An arginine at the start of a helix was the most distinctive residue of the binding site on the target, an S-layer homology domain-containing protein from Paenibacillaceae. The starting design, a 94-residue minibinder, surrounded it with hydrogen bonds and a salt bridge, while its first two helices covered the largely hydrophobic surface nearby. All structures and binding effects described here were computed rather than measured, and may be mistaken.

Target sequence: MENGASPFSDVKGAEWYASAIQTAYSYKLIDGLNDGTFRPTDSVTREQAIAILAKAMEITGLKAKLPAVEASESLRPFADADSVSKWAQPGMISCLQAGMISGRNGTQLAPKAFITRAEVAEIVQKLLQKSELI

Starting binder sequence: MNKTRREVLKDLVEVFFEVKKILGNTPDGAVYLIIVILAGIIDLLKAKTQKELQKYFIDFLNTMIAYAKNSKASEKAKKKAVKYLENQIKEAKQ

Predicted structure:
């Protein structure tokens, strides 16, 4: 029985990616795009990826360990902080506070650049380490 | 498989780094990769038994096989990644 069809019009149940997307949606990791699509094979910008990774901090319990200090100063060291979309700032700040990211070359957030496989791997490893799960 | 959750999570990370090494460092399919890894982590955190840990880790490996087969890497790299992942499944079933 094909229950739990994806809410995304571009994610068919028989596609190779459908099960993982349905699971992530059920865990509230993703909401998709405004047009009802997910675009599972597209590249994704760093600020988009970091927003998803930041949601995972709540699930692992890492978010609760972060200081309650005003977070906007976390962006101040980066020359391109103003290019971070407003919707992406909370996730970016949380990830910086948690030590999950430190910027490309330590000087730029590069929020509109596409994230790479290596960057995903490094951030996920940091998530698990900082969450004390590994 | 007789591993703690911590050991299986370390294995998940190692698999991810190895697949990235084989397929190359590109941005293609990164959104799918993020959700596969995070969903796998959450599944492992919910596991209450060794059988559940094994099942969820194998599920993760099968999802990584699907990712590798559908990536933009060369056919040689795809086959190498799939072979690596299939070996990981064999080890996990022992």
């Amino acid at each position: 029985m094909e229950n739990g069809a994806s809410p995304f019009s571009d994610v068919k149940g028989a596609e190779w990616y459908a099960s993982a997307i349905q699971t992530a949606y059920s865990y509230k990791l993703i909401d998709g795009l405004n047009d009802g699509t997910f675009r599972p094979t597209d590249s994704v910008t760093r600020e988009q990826a970091i927003a998803i990774l930041a949601k995972a901090m709540e699930i692992t319990g890492l978010k609760a360990k972060l200081p309650a200090v005003e977070a906007s100063e976390s962006l101040r060291p980066f020359a391109d902080a103003d290019s971070v979309s407003k919707w992406a700032q909370p996730g970016m700040i949380s990830c910086l506070q948690a030590g999950m990211i430190s910027g490309r070359n330590g000087t730029q957030l590069a929020p509109k650049a596409f994230i790479t496989r290596a960057e995903v791997a490094e951030i996920v490893q940091k998530l698990l380490q900082k969450s004390e799960l590994i | 498989m007789n591993k703690t959750r911590r050991e299986v999570l370390k294995d998940l990370v190692e698999v991810f780094f190895e697949v990235k090494k084989i397929l190359g460092n590109t941005p293609d399919g990164a959104v799918y990769l993020i959700i596969v890894i995070l969903a796998g982590i959450i599944d492992l955190l919910k596991a209450k038994t060794q059988k559940e840990l094994q099942k969820y880790f194998i599920d993760f490996l099968n999802t990584m096989i699907a990712y590798a087969k559908n990536s933009k890497a060369s056919e040689k790299a795809k086959k190498k990644a799939v072979k690596y992942l299939e070996n990981q499944i064999k080890e996990a079933k022992q």

## Mutant 1: Lys10Thr and Leu45Ser

Together, Lys10Thr and Leu45Ser had a strongly negative predicted effect. In the binder's first helix, Lys10 had rested on target Ile134, which threonine only grazed. In the second, Leu45 had packed against target Leu133, whereas serine found no lasting partner. Lost nonpolar packing was a likely cause, although neither mutation was tested alone.

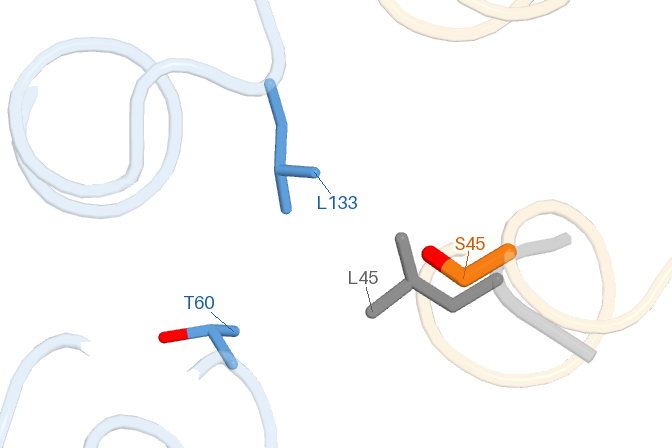
Leu45Ser beside target Thr60 and Leu133, with the old side chain gray, the new one orange and target residues blue. These views use one predicted model apiece and draw its polar contacts as dashes; the discussion ignores those that don't recur across predictions.

## Mutant 2: Gly29Asn

Gly29Asn was inferior to the starting design by the score. This loop glycine had skimmed target Thr41 and Asp42; asparagine met target Trp16 instead. The binder loop also lost hydrogen bonds to target Thr116 and Arg117, the central arginine, suggesting that the added side chain disturbed its shape.

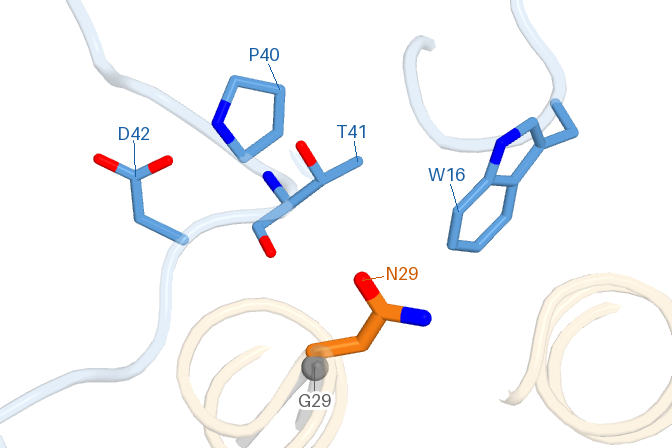
Gly29Asn with target Trp16, Pro40, Thr41 and Asp42.

## Mutant 3: Ala30Ser and Leu45Ile

The predicted effect of Ala30Ser with Leu45Ile was neutral. Serine hydrogen-bonded to the backbone of target Ile115, which alanine had hardly reached, and isoleucine preserved the packing on target Leu133. Losses elsewhere, including a backbone hydrogen bond to target Arg117, may have offset the new bond.

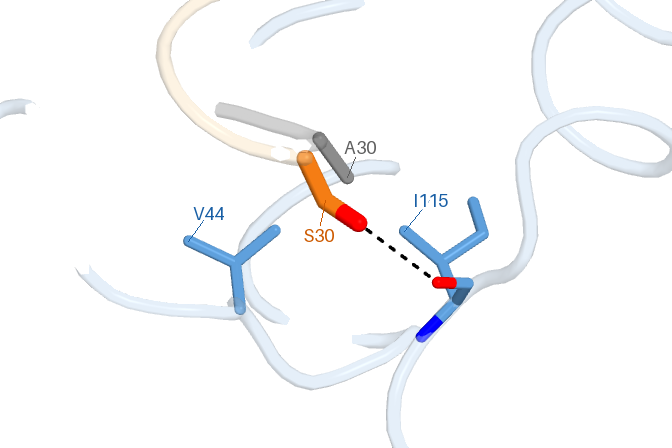
Ala30Ser with target Val44 and Ile115.

## Mutant 4: Leu23Arg

Leu23Arg left the score about level, so the starting design was retained. At the end of the first helix, leucine had packed on target Arg117 and bonded to it through the backbone. Arginine placed like charges close together, and the contacts did not clearly explain why this was tolerated.

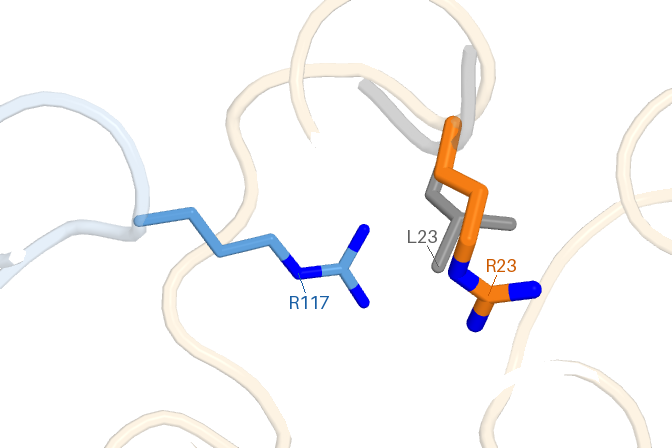
Leu23Arg with target Arg117.

## Mutant 5: Phe16Leu

Phe16Leu was superior by the score and became the best design so far. From the first helix, phenylalanine had covered target Val120 and Ala121; leucine covered Ala121 and Val124. Binder Leu9 and Leu33 also reached target Leu128 and Val120, respectively, so the smaller side chain may have let the helices settle more snugly.

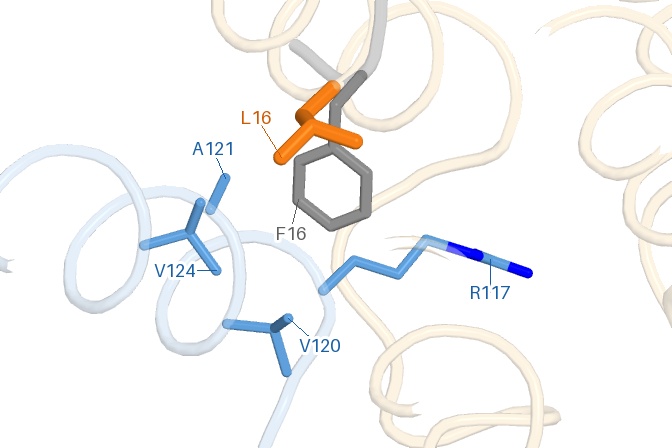
Phe16Leu with target Arg117, Val120, Ala121 and Val124.

## Mutant 6: Asp43Phe

Added to the Phe16Leu design, Asp43Phe had no appreciable predicted effect. This second-helix position exchanged a hydrogen bond to target Tyr27 for packing against target Thr23, apparently an even trade.

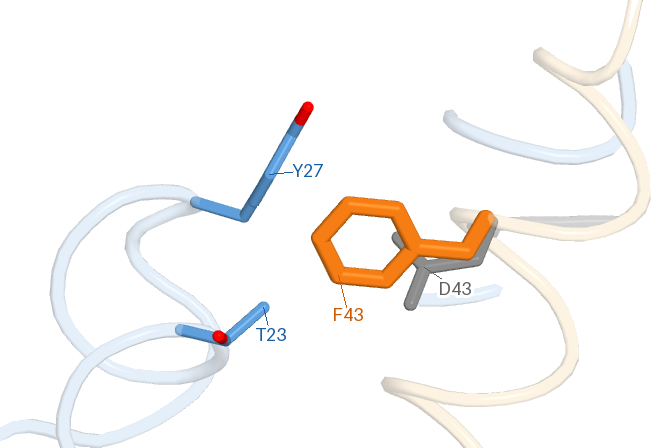
Asp43Phe with target Thr23 and Tyr27.

## Mutant 7: Arg6Lys

By the score, Arg6Lys matched the best design so far. Lysine still lay against the target's terminal Leu133 and Ile134 but lacked arginine's hydrogen bonds to the backbone of target Glu132 and Ile134, which therefore seemed dispensable.

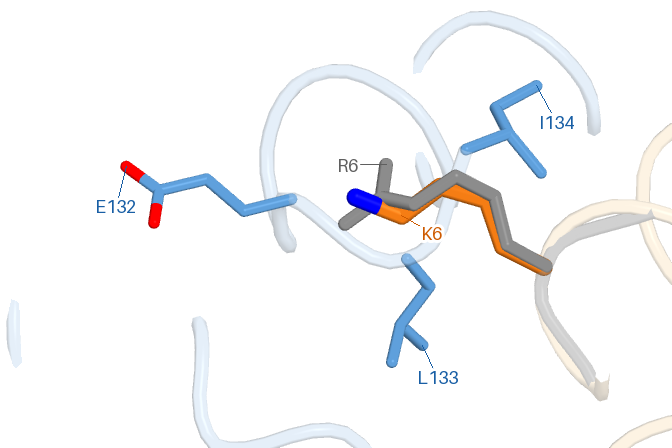
Arg6Lys with target Glu132, Leu133 and Ile134.

## Mutant 8: Leu9Phe

Leu9Phe was neutral in its predicted effect. Leucine had contacted target Leu128, and the larger ring also reached Leu133 and Ile134. Binder Leu23 and Leu33 each lost an interaction with target Arg117, perhaps cancelling that gain.

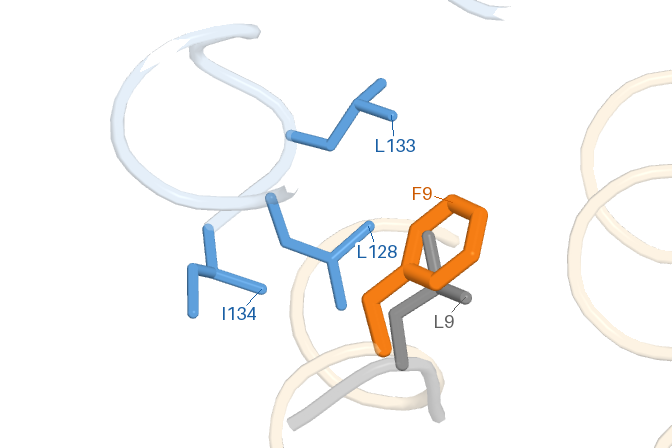
Leu9Phe with target Leu128, Leu133 and Ile134.

## Mutant 9: Ile42Val

The score hardly moved with Ile42Val. The shorter side chain in the second helix lost target Leu29 but kept target Tyr27 and Ile59, which appeared to provide enough hydrophobic contact.

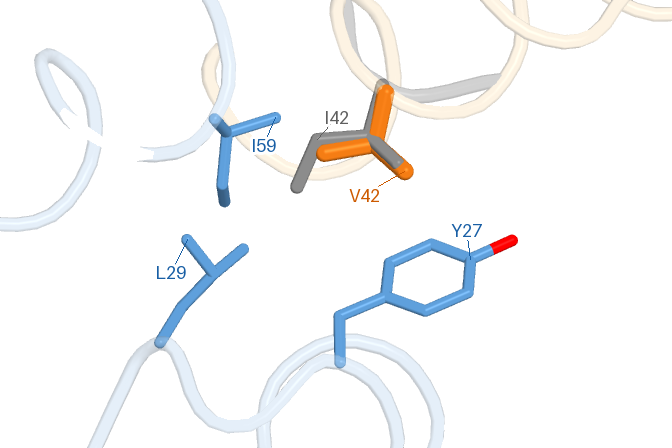
Ile42Val with target Tyr27, Leu29 and Ile59.

## Mutant 10: Ile37Val

Ile37Val was comparable to the best design so far by the score. Both side chains reached from the second helix to target Val124, suggesting that isoleucine's extra carbon contributed little.

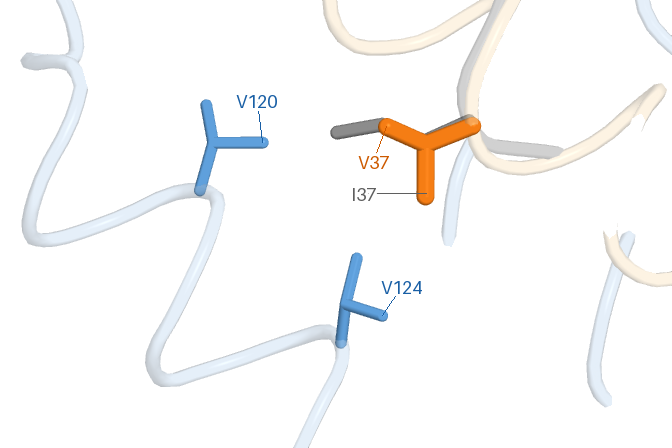
Ile37Val with target Val120 and Val124.

## Mutant 11: Lys46Thr

The predicted effect of Lys46Thr was negligible. At the end of the second helix, lysine had only brushed target Tyr27, so there was probably little to lose when threonine made no persistent contact.

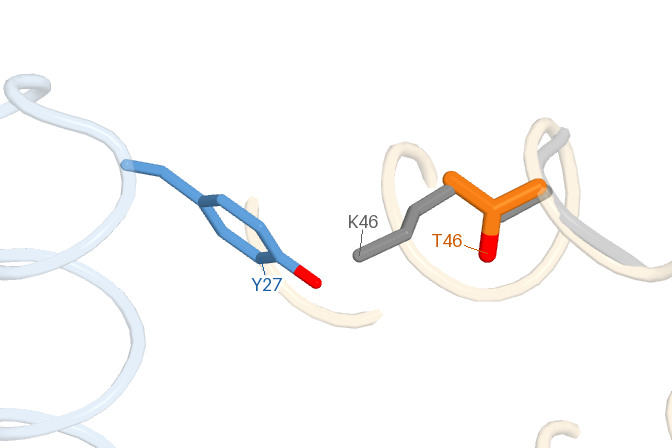
Lys46Thr with target Tyr27.

## Mutant 12: Ile41Arg

Ile41Arg was far inferior by the score, leaving Phe16Leu as the only retained mutation. Isoleucine in the second helix had packed against target Leu128. Arginine kept that contact, added target Leu127 and hydrogen-bonded to target Thr60. Burying a charge among hydrophobic side chains probably cost much more than these contacts returned.

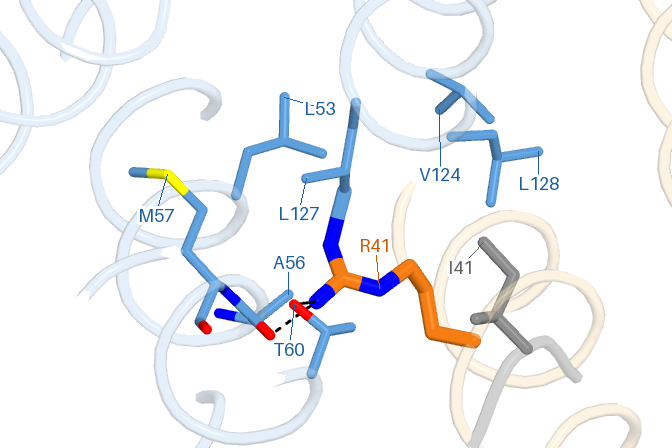
Ile41Arg with target residues including Thr60, Leu127 and Leu128.

## Mutant 13: Val31Gln and Ile37Ala

Val31Gln with Ile37Ala had a positive predicted effect, and both were carried forward. Early in the second helix, valine had contacted target Phe38, Pro40 and Val44. Glutamine kept Phe38 and Val44 and hydrogen-bonded to the backbone of target Arg39, as a long amide can beside an exposed loop. Alanine largely withdrew from target Val124. The new bond may have helped, but neither mutation was isolated.

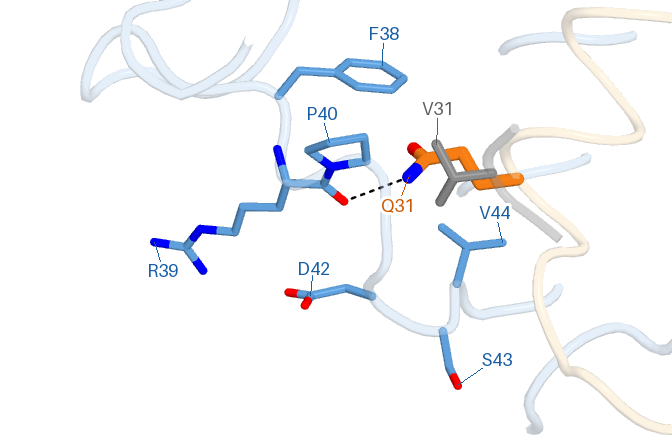
Val31Gln with target residues including Phe38, Arg39, Pro40 and Val44.

## Mutant 14: Ile34Leu

Ile34Leu scored about the same as the new best design so far. Leucine stayed in the hydrophobic patch of target Ala49, Ile52 and Val120 but lost Leu53. Binder Gln31 also lost its bond to target Arg39, a reason for caution in crediting that bond.

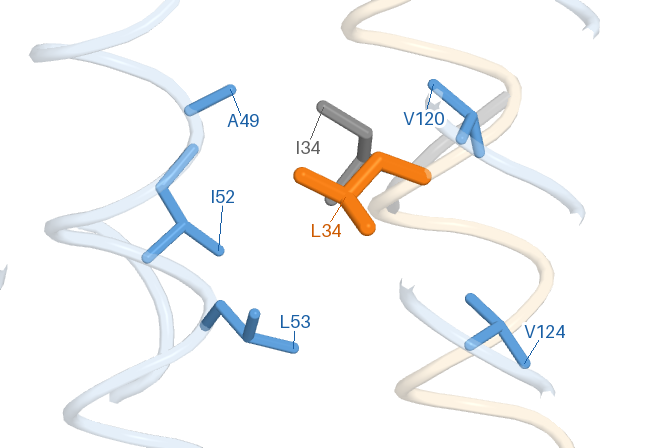
Ile34Leu with target Ala49, Ile52, Leu53, Val120 and Val124.

## Mutant 15: Arg6Ser

Arg6Ser made little difference to the score. A hydrogen bond to the backbone of target Leu133 replaced arginine's packing and bonds along the target's tail. As with lysine, this suggested that the position did not require arginine.

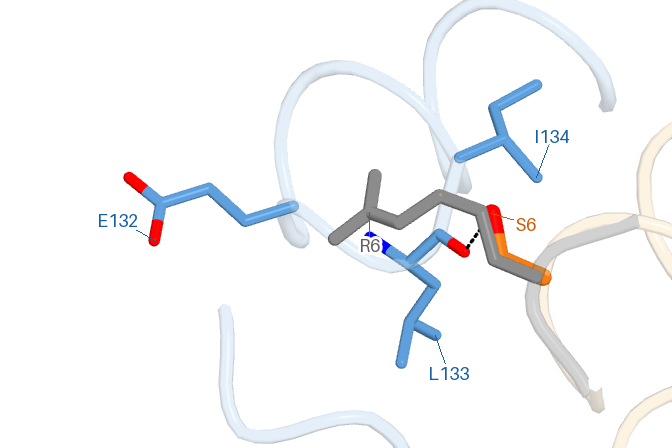
Arg6Ser with target Glu132, Leu133 and Ile134.

## Mutant 16: Leu12Gly and Val13Ile

For Leu12Gly with Val13Ile, the predicted effect was neutral. Glycine gave up a marginal contact with target Val124, while isoleucine extended valine's packing on target Gln125 to Val124 and Leu128. Glycine tends to destabilize helices, so opposing effects may have cancelled.

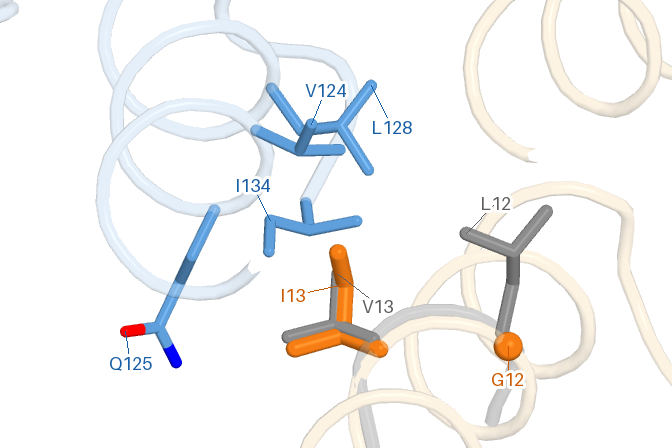
Val13Ile and Leu12Gly with target Val124, Gln125, Leu128 and Ile134.

## Mutant 17: Tyr32Leu

Tyr32Leu proved superior by the score and joined the retained mutations. From the second helix, tyrosine had lain against target Trp16, Tyr17 and Ala20. Leucine kept both aromatic partners and reached target Pro40 and Thr41, while binder Gln31 gained a hydrogen bond to the Pro40 backbone. The smaller side chain plausibly let the helix sit closer to this target loop.

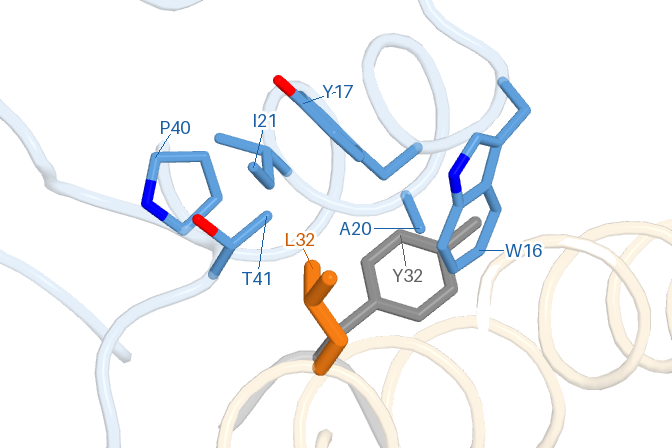
Tyr32Leu with target residues including Trp16, Tyr17, Pro40 and Thr41.

## Mutant 18: Val13Leu and Leu23Tyr

Val13Leu with Leu23Tyr left the score essentially unchanged, and neither was kept. Leucine added target Val124 to the existing Gln125 contact, and tyrosine packed on target Arg117 without the former backbone hydrogen bond. Binder Leu9 and Leu16 each lost some packing, so contacts seemed merely redistributed.

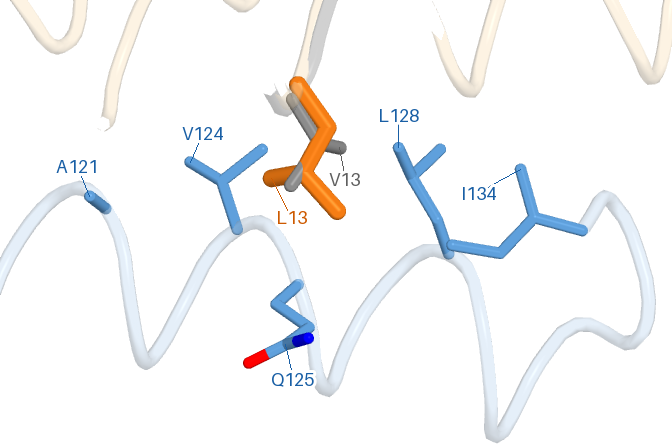
Val13Leu with target Ala121, Val124, Gln125, Leu128 and Ile134.

## What the target favored

The best design overall carried Phe16Leu, Val31Gln, Tyr32Leu and Ile37Ala. It was far superior to the start by the score, and its interface was predicted with confidence.

Final binder sequence: MNKTRREVLKDLVEVLFEVKKILGNTPDGAQLLIIVALAGIIDLLKAKTQKELQKYFIDFLNTMIAYAKNSKASEKAKKKAVKYLENQIKEAKQ

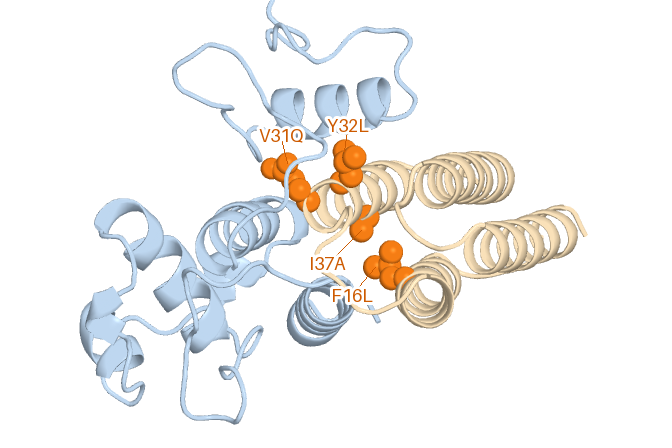
The final complex, with the target pale blue, the binder pale orange and side chains differing from the start as orange spheres.

The predictions favored a polar binder loop around target Arg117, offering backbone hydrogen bonds and a salt bridge from Asp28, with glycine preferred to asparagine at position 29. Beside it, binder Ile34, Ile35, Leu38, Ile41 and Ile42 supplied hydrophobic packing against the target's helices. Leucine was preferred to the original aromatic residues at binder positions 16 and 32. Glutamine at 31, within reach of the target's loop backbone, was favored in combination with alanine at 37.

Binder positions 6, 23, 43 and 46 tolerated changes in chemistry, and additional contacts alone did not ensure better predicted binding. The predictions argued most strongly against a charged arginine at binder position 41, and against placing small polar residues at both 10 and 45, where the binder covered the target's hydrophobic tail.